# A nanobody against an AadA-domain protein

## The starting interface

The starting design was a nanobody (VHH) of 115 residues, set against a helix and nearby loops of an adenylyltransferase AadA C-terminal domain-containing protein from Actinomycetes. All structures and binding effects described here were predicted rather than measured, and they may be mistaken.

Target sequence, possibly a single domain of the protein: MLITMVLMGGSSVFGPAAGEVLEPVPREDLRAALLDGVPGLLGEVETDTRNVLLTFARIWSTLVTGRIWSKDEAASWALARLPVEHRAVLVRARSIYLGLEDERWDDLQDAVWEHVGYVRRQIQAVSGSGVGYSG

Starting nanobody: QVQLVESGGGLVQAGGSLRLSCAASGFTSSIYDSYWYRQAPGKEREWVAAISNSDGETEYADSVKGRFTISRDNAKNTVYLQMNSLKPEDTAVYYCYVVSIKSYWGQGTQVTVSA

The predicted pose of the binder on its target:
Amino acid sequence: MLITMVLMGGSSVFGPAAGEVLEPVPREDLRAALLDGVPGLLGEVETDTRNVLLTFARIWSTLVTGRIWSKDEAASWALARLPVEHRAVLVRARSIYLGLEDERWDDLQDAVWEHVGYVRRQIQAVSGSGVGYSG
Amino acid sequence: QVQLVESGGGLVQAGGSLRLSCAASGFTSSIYDSYWYRQAPGKEREWVAAISNSDGETEYADSVKGRFTISRDNAKNTVYLQMNSLKPEDTAVYYCYVVSIKSYWGQGTQVTVSA
């Protein structure tokens, strides 16, 4: 009996790749493609803060759950899992995205970088540790 | 109308204590988290303390751990910052920051710690 991993959608971000199990496993390709995007996001933290924060939430939620999330849905997912000290900037990013607040980051620059650092560590833990396939 | 009313700031000598309050009113949605930030002249606004409304978990910046305590009174919809063993480095405007479906700043209250 074979245990088969379910393929994820969202192919526009991910190139074709062969799996490492009995059949092609796009989860490994999905993880690689998501991780390949991280350095580019880090370069835009101060210039496109809202989008960077929301995209990190999408990367993190996709790696954990195997599902494709909208930016709003991913933010809500991440907010439920973040330590209290790292939630504030993502709430603002989500509020700006939803049109509820005006875009401003000069009052929270240090908090943005602390949040990014935390989420990067979560992404690394999920993608490179013994967790492997948890979601 | 959403309001955050901060109080408790003032002038205090090093080693002293102050208690800041932030009374929240006019919220139609649940408050999820409450925070204290501070901003000294010429510096970035920095996080000081946080409290989760759902489970009461707290966290503190390293510079204030063991000296400051954040707490909430749910009946009064008020968050507090007890500041003990104050240092001149703690001199700043302290801001209440509250998150619900969106985020809100208070107007700030000045804390001045003299040597």
């Amino acid at each position: 009996m074979l245990i088969t991993m379910v393929l994820m959608g969202g192919s526009s971000v991910f190139g074709p790749a062969a799996g490492e199990v009995l059949e092609p496993v796009p989860r490994e390709d999905l993880r690689a493609a998501l991780l390949d995007g991280v350095p580019g996001l880090l370069g835009e933290v101060e210039t496109d803060t809202r989008n960077v924060l929301l995209t990190f939430a999408r990367i993190w939620s996709t790696l954990v759950t195997g599902r494709i999330w909208s930016k709003d849905e991913a933010a809500s997912w991440a907010l439920a899992r973040l330590p209290v000290e790292h939630r504030a900037v993502l709430v603002r990013a989500r509020s700006i995205y939803l049109g509820l607040e005006d875009e401003r980051w000069d009052d929270l620059q240090d908090a943005v970088w602390e949040h990014v650092g935390y989420v990067r560590r979560q992404i690394q833990a999920v993608s490179g540790s013994g967790v492997g396939y948890s979601g | 109308q959403v309001q955050l009313v901060e109080s408790g700031g003032g002038l205090v000598q090093a080693g002293g204590s102050l208690r800041l309050s932030c009374a929240a009113s006019g919220f139609t949605s649940s408050i999820y988290d409450s925070y204290w930030y501070r901003q000294a002249p010429g510096k970035e606004r920095e996080w000081v303390a946080a409290i989760s409304n759902s489970d009461g978990e707290t966290e503190y910046a390293d510079s204030v751990k063991g000296r400051f305590t954040i707490s909430r009174d749910n009946a009064k919809n008020t968050v507090y910052l007890q500041m003990n063993s104050l240092k001149p480095e703690d001199t700043a405007v302290y801001y209440c920051y509250v998150v619900s479906i969106k985020s809100y700043w208070g107007q700030g209250t000045q804390v001045t710690v003299s040597a």

Residues are numbered sequentially along each chain, not by an antibody scheme. The nanobody's CDR1 and CDR2 gathered around the target's V84, which touched D33, Y35, A50 and S52. D33 also formed a salt bridge with the target's R87, while the binder's W47 and E59 lay against the target's E85.

Farther along the helix, Y97 and V99 of CDR3 rested on the target's A88 and V91. The binder's K102 and S103 met the target loop bearing L100 and E101, and framework residues Y37, R45 and W105 covered the target's D107 and L108.

Each mutant was made from the working design, meaning the best design up to that point, and was compared with it.

## The CDR loops and their helix and loop contacts

The first mutant combined A50V in CDR2 with S103R in CDR3. Of the two designs, the starting one was predicted to be the better binder by a wide margin. The binder's A50 had sat against the target's V84, and S103 had hydrogen-bonded to the target's E101 through both side chain and backbone. The mutant could not be placed on the target with confidence, so its own contacts were unknown. Arginine might seem a natural partner for a glutamate, but both mutations put larger residues at existing contacts. Either could have caused crowding, and neither was kept.

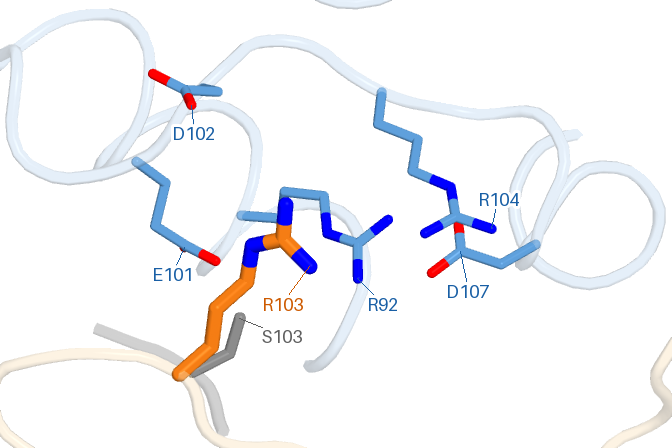
S103R overlaid on the earlier design's pose near target R92, E101 and D107, with the old side chain in gray, the new one in orange and target residues in blue. In every panel, a dashed line is a polar contact in that particular model; some don't hold up in repeat predictions, and the text doesn't count them.

With S100M in CDR3, the predicted grip on the target was far looser than before. The binder's S100 had only grazed the target's V91, and no reliable binding arrangement emerged for methionine. So faint a contact did not explain the loss. Serine may have mattered to the shape of the loop, and it stayed.

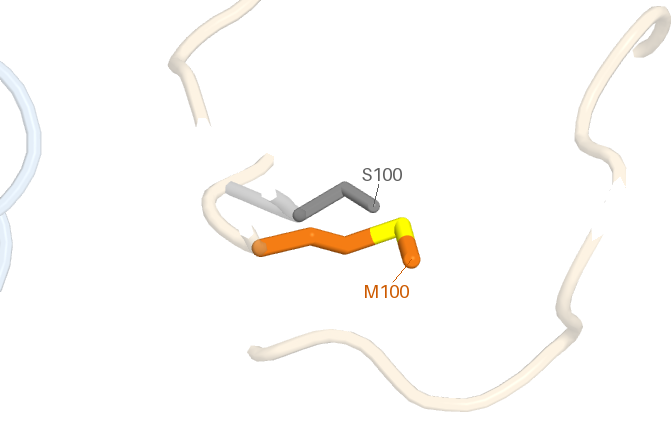
S100M overlaid on the earlier design's pose, with no target residue near enough to be drawn.

The mutant with Y32L in CDR1 and I101T in CDR3 was expected to bind more strongly than the working design. Position 32 made no lasting target contact as either tyrosine or leucine. The binder's I101 had brushed the target's R94, S95 and L100, whereas T101 formed a backbone hydrogen bond to S95. Elsewhere, the binder's E57 gained a hydrogen bond to the backbone of the target's V84.

A smaller, more polar residue may have let CDR3 settle against the helix, although the gain could not be assigned to either mutation alone. Both were carried forward in the new working design.

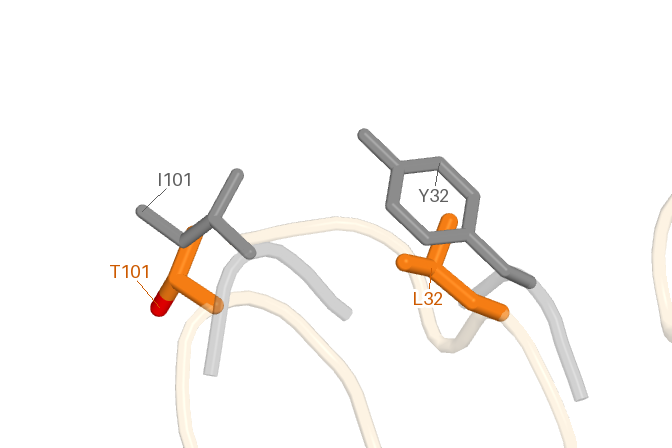
I101T and Y32L, with no target residue close enough to appear.

Carrying N53S in CDR2 and S103G in CDR3, the nanobody was probably a far weaker binder, and its position on the target became uncertain. The binder's N53 had made no consistent contact. S103, however, now hydrogen-bonded to the target's R92 as well as E101 in the working design. Glycine has no hydroxyl for such bonds and makes a loop more flexible. That made S103G the likelier cause, though a role for N53S could not be excluded. Both were discarded.

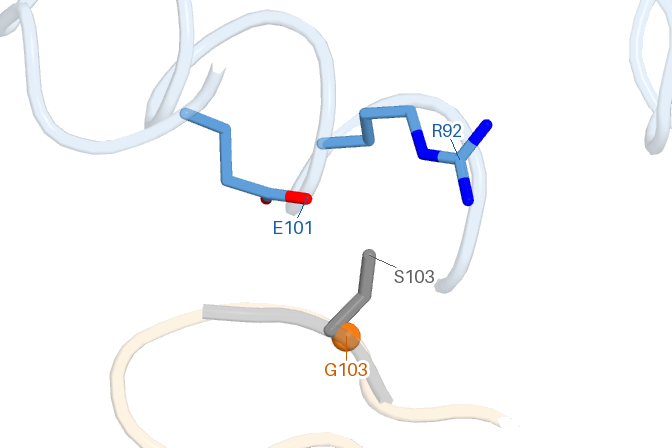
S103G overlaid on the earlier design's pose, beside target R92 and E101.

## The surface facing target V84 to R92

Given A50K, predicted binding was greatly diminished. The methyl group of the binder's A50 had fitted against the target's V84, and the lysine mutant gave no dependable complex. Although the target's acidic E85 was nearby, the immediate partner was hydrophobic, and a long, charged side chain probably could not be accommodated. Limited room here would also fit the earlier result for the mutant containing A50V. Alanine was retained.

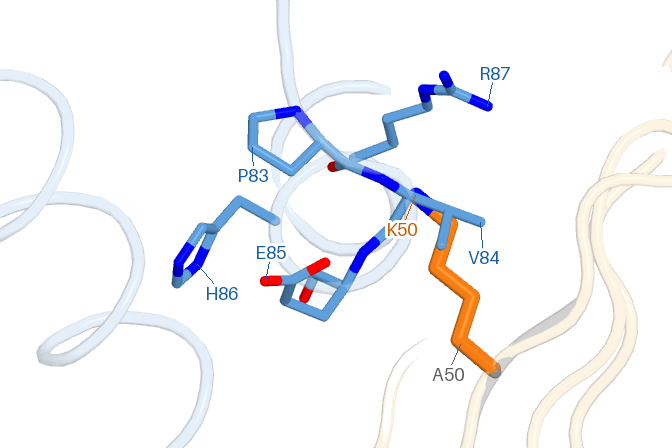
A50K overlaid on the earlier design's pose, with target residues P83 to R87.

Between the working design and its Y97R mutant, the prediction strongly favored the working design. The binder's Y97 had lain against the target's A88 and hydrogen-bonded to R92, while the mutant had no well-defined placement. Arginine would remove the aromatic surface covering the alanine and bring a positive charge toward another arginine. Either effect could account for the loss, and tyrosine remained.

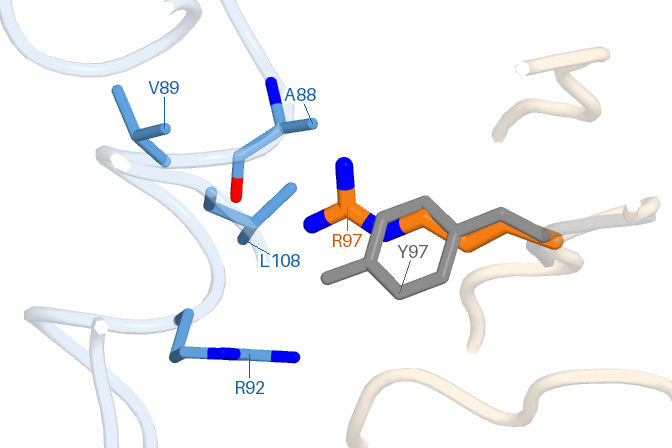
Y97R overlaid on the earlier design's pose, among target A88, V89, R92 and L108.

V99G left the modelled hold on the target looser than before. The binder's V99 had made a hydrophobic contact with the target's V91, which glycine scarcely reached. The binder's Y97 gained a hydrogen bond to the backbone of the target's A88, but E57 lost its bond to the backbone of V84. The nanobody still docked, yet the rearrangement apparently did not make up for the missing valine side chain. The mutation was dropped.

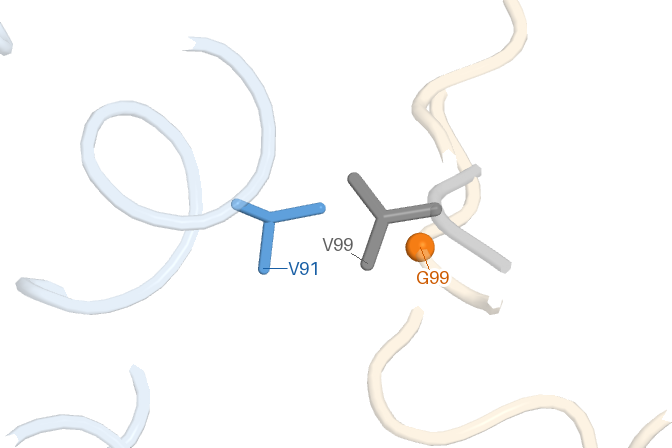
V99G beside target V91.

The double mutant Y35L and Y97A was expected to show much weaker binding than the working design. The binder's Y35, in CDR1, had packed against the target's V84 and A88 and hydrogen-bonded to the backbone of both. Y97 had contacted A88 and R92. Leucine and alanine offer neither a ring nor a hydroxyl, and no trustworthy complex was obtained. The loss was plausibly due to stripping these groups from the helix, but the share of each mutation was unknown. Both tyrosines stayed.

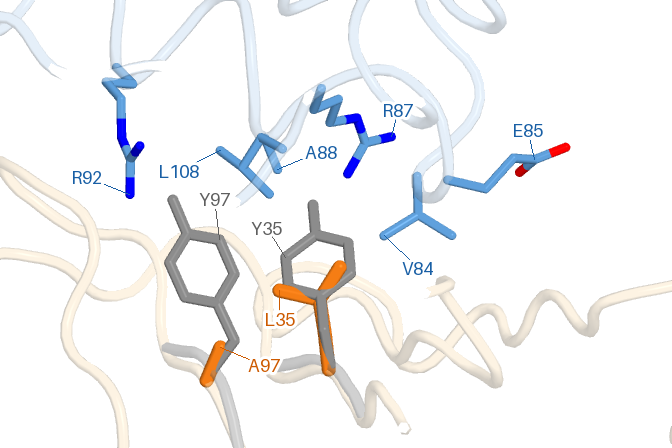
Y35L and Y97A overlaid on the earlier design's pose, with target V84, A88, R92 and neighboring residues.

With Y35W and the CDR2 mutation T58M, the nanobody was likely to be a much poorer binder. The binder's T58 had been only at the fringe of the target's V84, whereas Y35 was closely engaged with V84 and A88. The mutant could not be docked convincingly. Tryptophan is aromatic, but it is bulkier than tyrosine and presents its hydrogen-bond donor in a different place, so it may have fitted the helix poorly. T58M could also have contributed, and neither mutation was adopted.

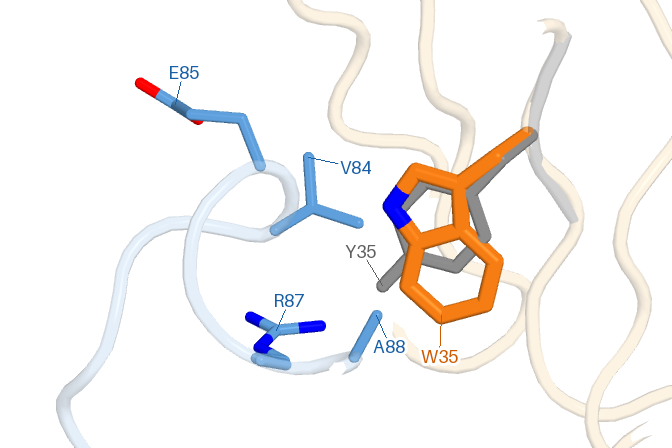
Y35W overlaid on the earlier design's pose, facing target V84, E85, R87 and A88.

For S52T in CDR2, the calculation pointed to sharply reduced binding. The binder's S52 had touched the target's V84 and hydrogen-bonded to R87. Threonine keeps the hydroxyl and adds only a methyl group, yet the mutant had no secure placement. The branch may have crowded V84 or turned the hydroxyl away from R87, a reminder that a conservative substitution can be disruptive in a close fit. Serine was kept.

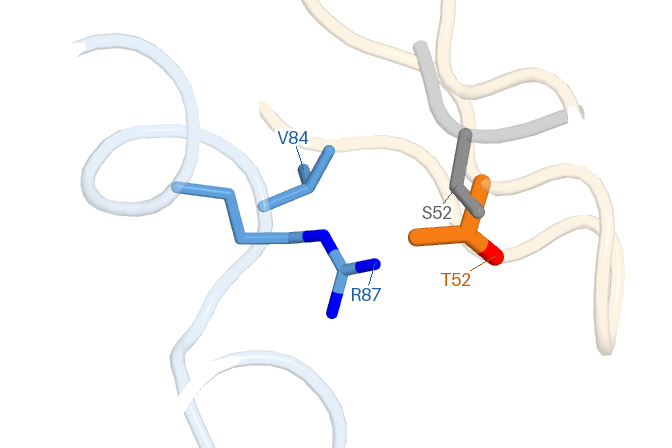
S52T next to target V84 and R87.

Of the working design and the V99P mutant, the better predicted binder was the working design. Valine had contacted the target's V91, while proline reached both V91 and A88, and the binder's S100 gained a backbone hydrogen bond to the target's S95. Against this, E57 lost its bond to the target's V84 backbone, and the binder's K102 came away from L100. Together with V99G, this suggested that valine helped to position CDR3 as well as to cover V91, since glycine and proline both alter backbone preferences. V99 remained.

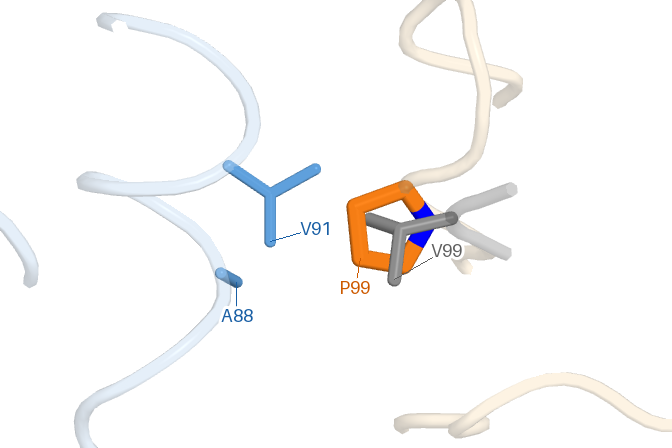
V99P against target A88 and V91.

## Charged and polar contacts with target E85, R87 and E101

With E59K in CDR2, the computed grip on the target was tighter than before. The binder's E59 had lain against the target's E85, putting two negative charges close together. K59 formed a salt bridge with E85 and packed against both it and V84. The gain most likely came from turning repulsion into attraction, perhaps helped by the hydrocarbon part of the lysine lying on the valine. The contrast with A50K showed how much the placement of a charge could matter. This mutant became the working design.

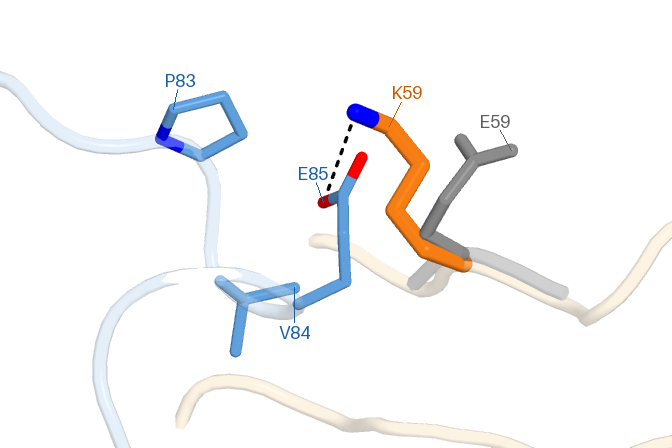
E59K alongside target P83, V84 and E85.

The Y35D mutant was predicted to bind far more weakly than this working design, and no credible complex was found. Aspartate is short and negatively charged, so it could neither cover the target's V84 and A88 as tyrosine had nor donate a hydrogen bond to their backbone carbonyls. As a single mutation, it showed that changing the binder's Y35 was enough to disrupt the modelled interface. It was not carried forward.

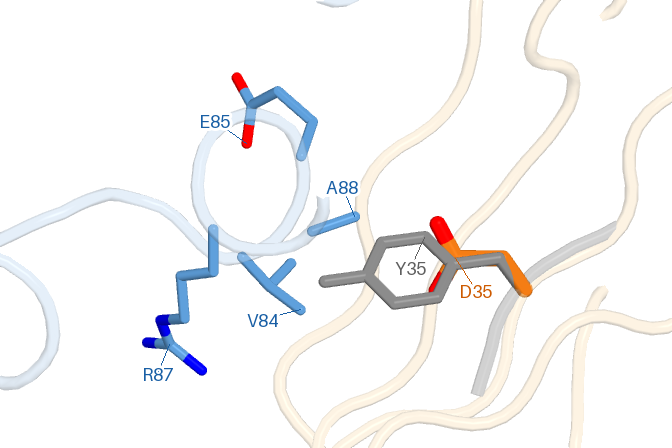
Y35D overlaid on the earlier design's pose, near target V84, E85, R87 and A88.

Bearing D33P in CDR1, the nanobody was probably a far weaker binder. The binder's D33 had rested on the target's V84 and formed a salt bridge with R87, while the mutant's binding arrangement was unresolved. Proline removes the charge and constrains the backbone, and either change might have unseated the loop. Aspartate was retained.

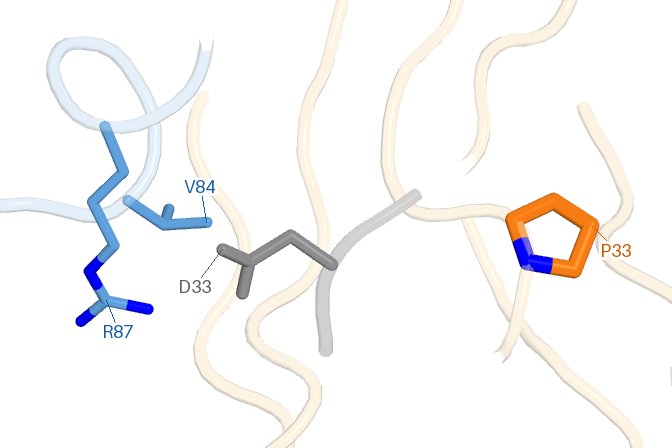
D33P overlaid on the earlier design's pose, beside target V84 and R87.

Given S103I, the expected binding fell steeply, and the nanobody again lacked a reliable placement. The binder's S103 had hydrogen-bonded to the target's R92 and E101, whereas isoleucine would put a bulky, nonpolar group between these charged residues. The earlier mutants containing arginine or glycine here had also fared badly, though each carried a second mutation. All three results were consistent with a need for a small side chain able to form hydrogen bonds. The working design was unchanged.

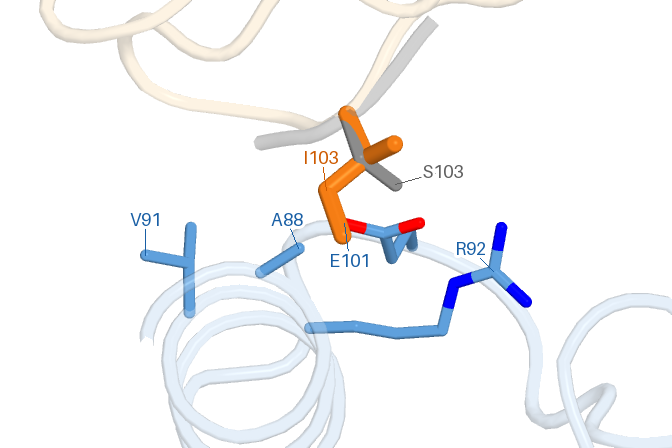
S103I overlaid on the earlier design's pose, among target A88, V91, R92 and E101.

## The resulting complex

The best design carried Y32L, E59K and I101T. It was predicted to bind far better than the starting nanobody, although confidence in its modelled interface was only moderate.

Final nanobody: QVQLVESGGGLVQAGGSLRLSCAASGFTSSILDSYWYRQAPGKEREWVAAISNSDGETKYADSVKGRFTISRDNAKNTVYLQMNSLKPEDTAVYYCYVVSTKSYWGQGTQVTVSA

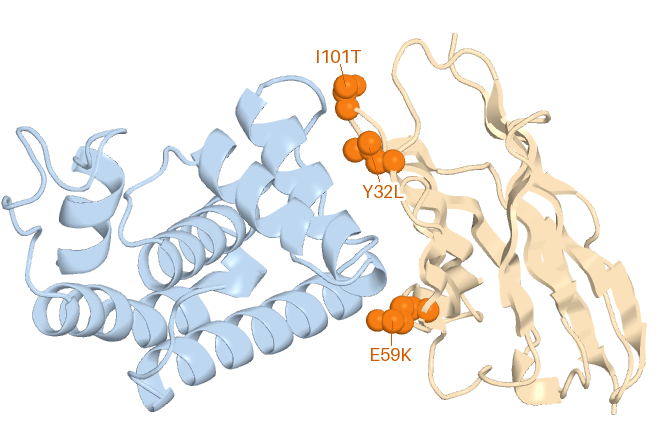
The whole final complex, with the target in pale blue, the binder in pale orange and the side chains that differ from the start as orange spheres.

## What the target favors in a binder

The predictions favored a close fit along the target helix from V84 to S95. On the binder, this meant tyrosines at 35 and 97 over V84 and A88, small residues at 50 and 52 beside V84, and valine at 99 against V91. Threonine at 101, with its backbone bond to S95, was favored in combination with leucine at 32.

Around these contacts, the predictions favored matched charges and hydrogen bonds: the binder's D33 opposite R87, K59 opposite E85, and S103 between R92 and E101. The binder's Y37, W47, K102 and W105 also contacted the target but were never varied. Its E57 paired with R87 while lying near the like-charged E85, and its E44 lay near the target's D110, leaving possible repulsions untested.

The changes to avoid, according to these predictions, were added bulk at binder positions 50, 52 and 103, loss of either central tyrosine, proline at 33, glycine or proline at 99, methionine at 100, and an acidic residue at 59 facing the target's E85.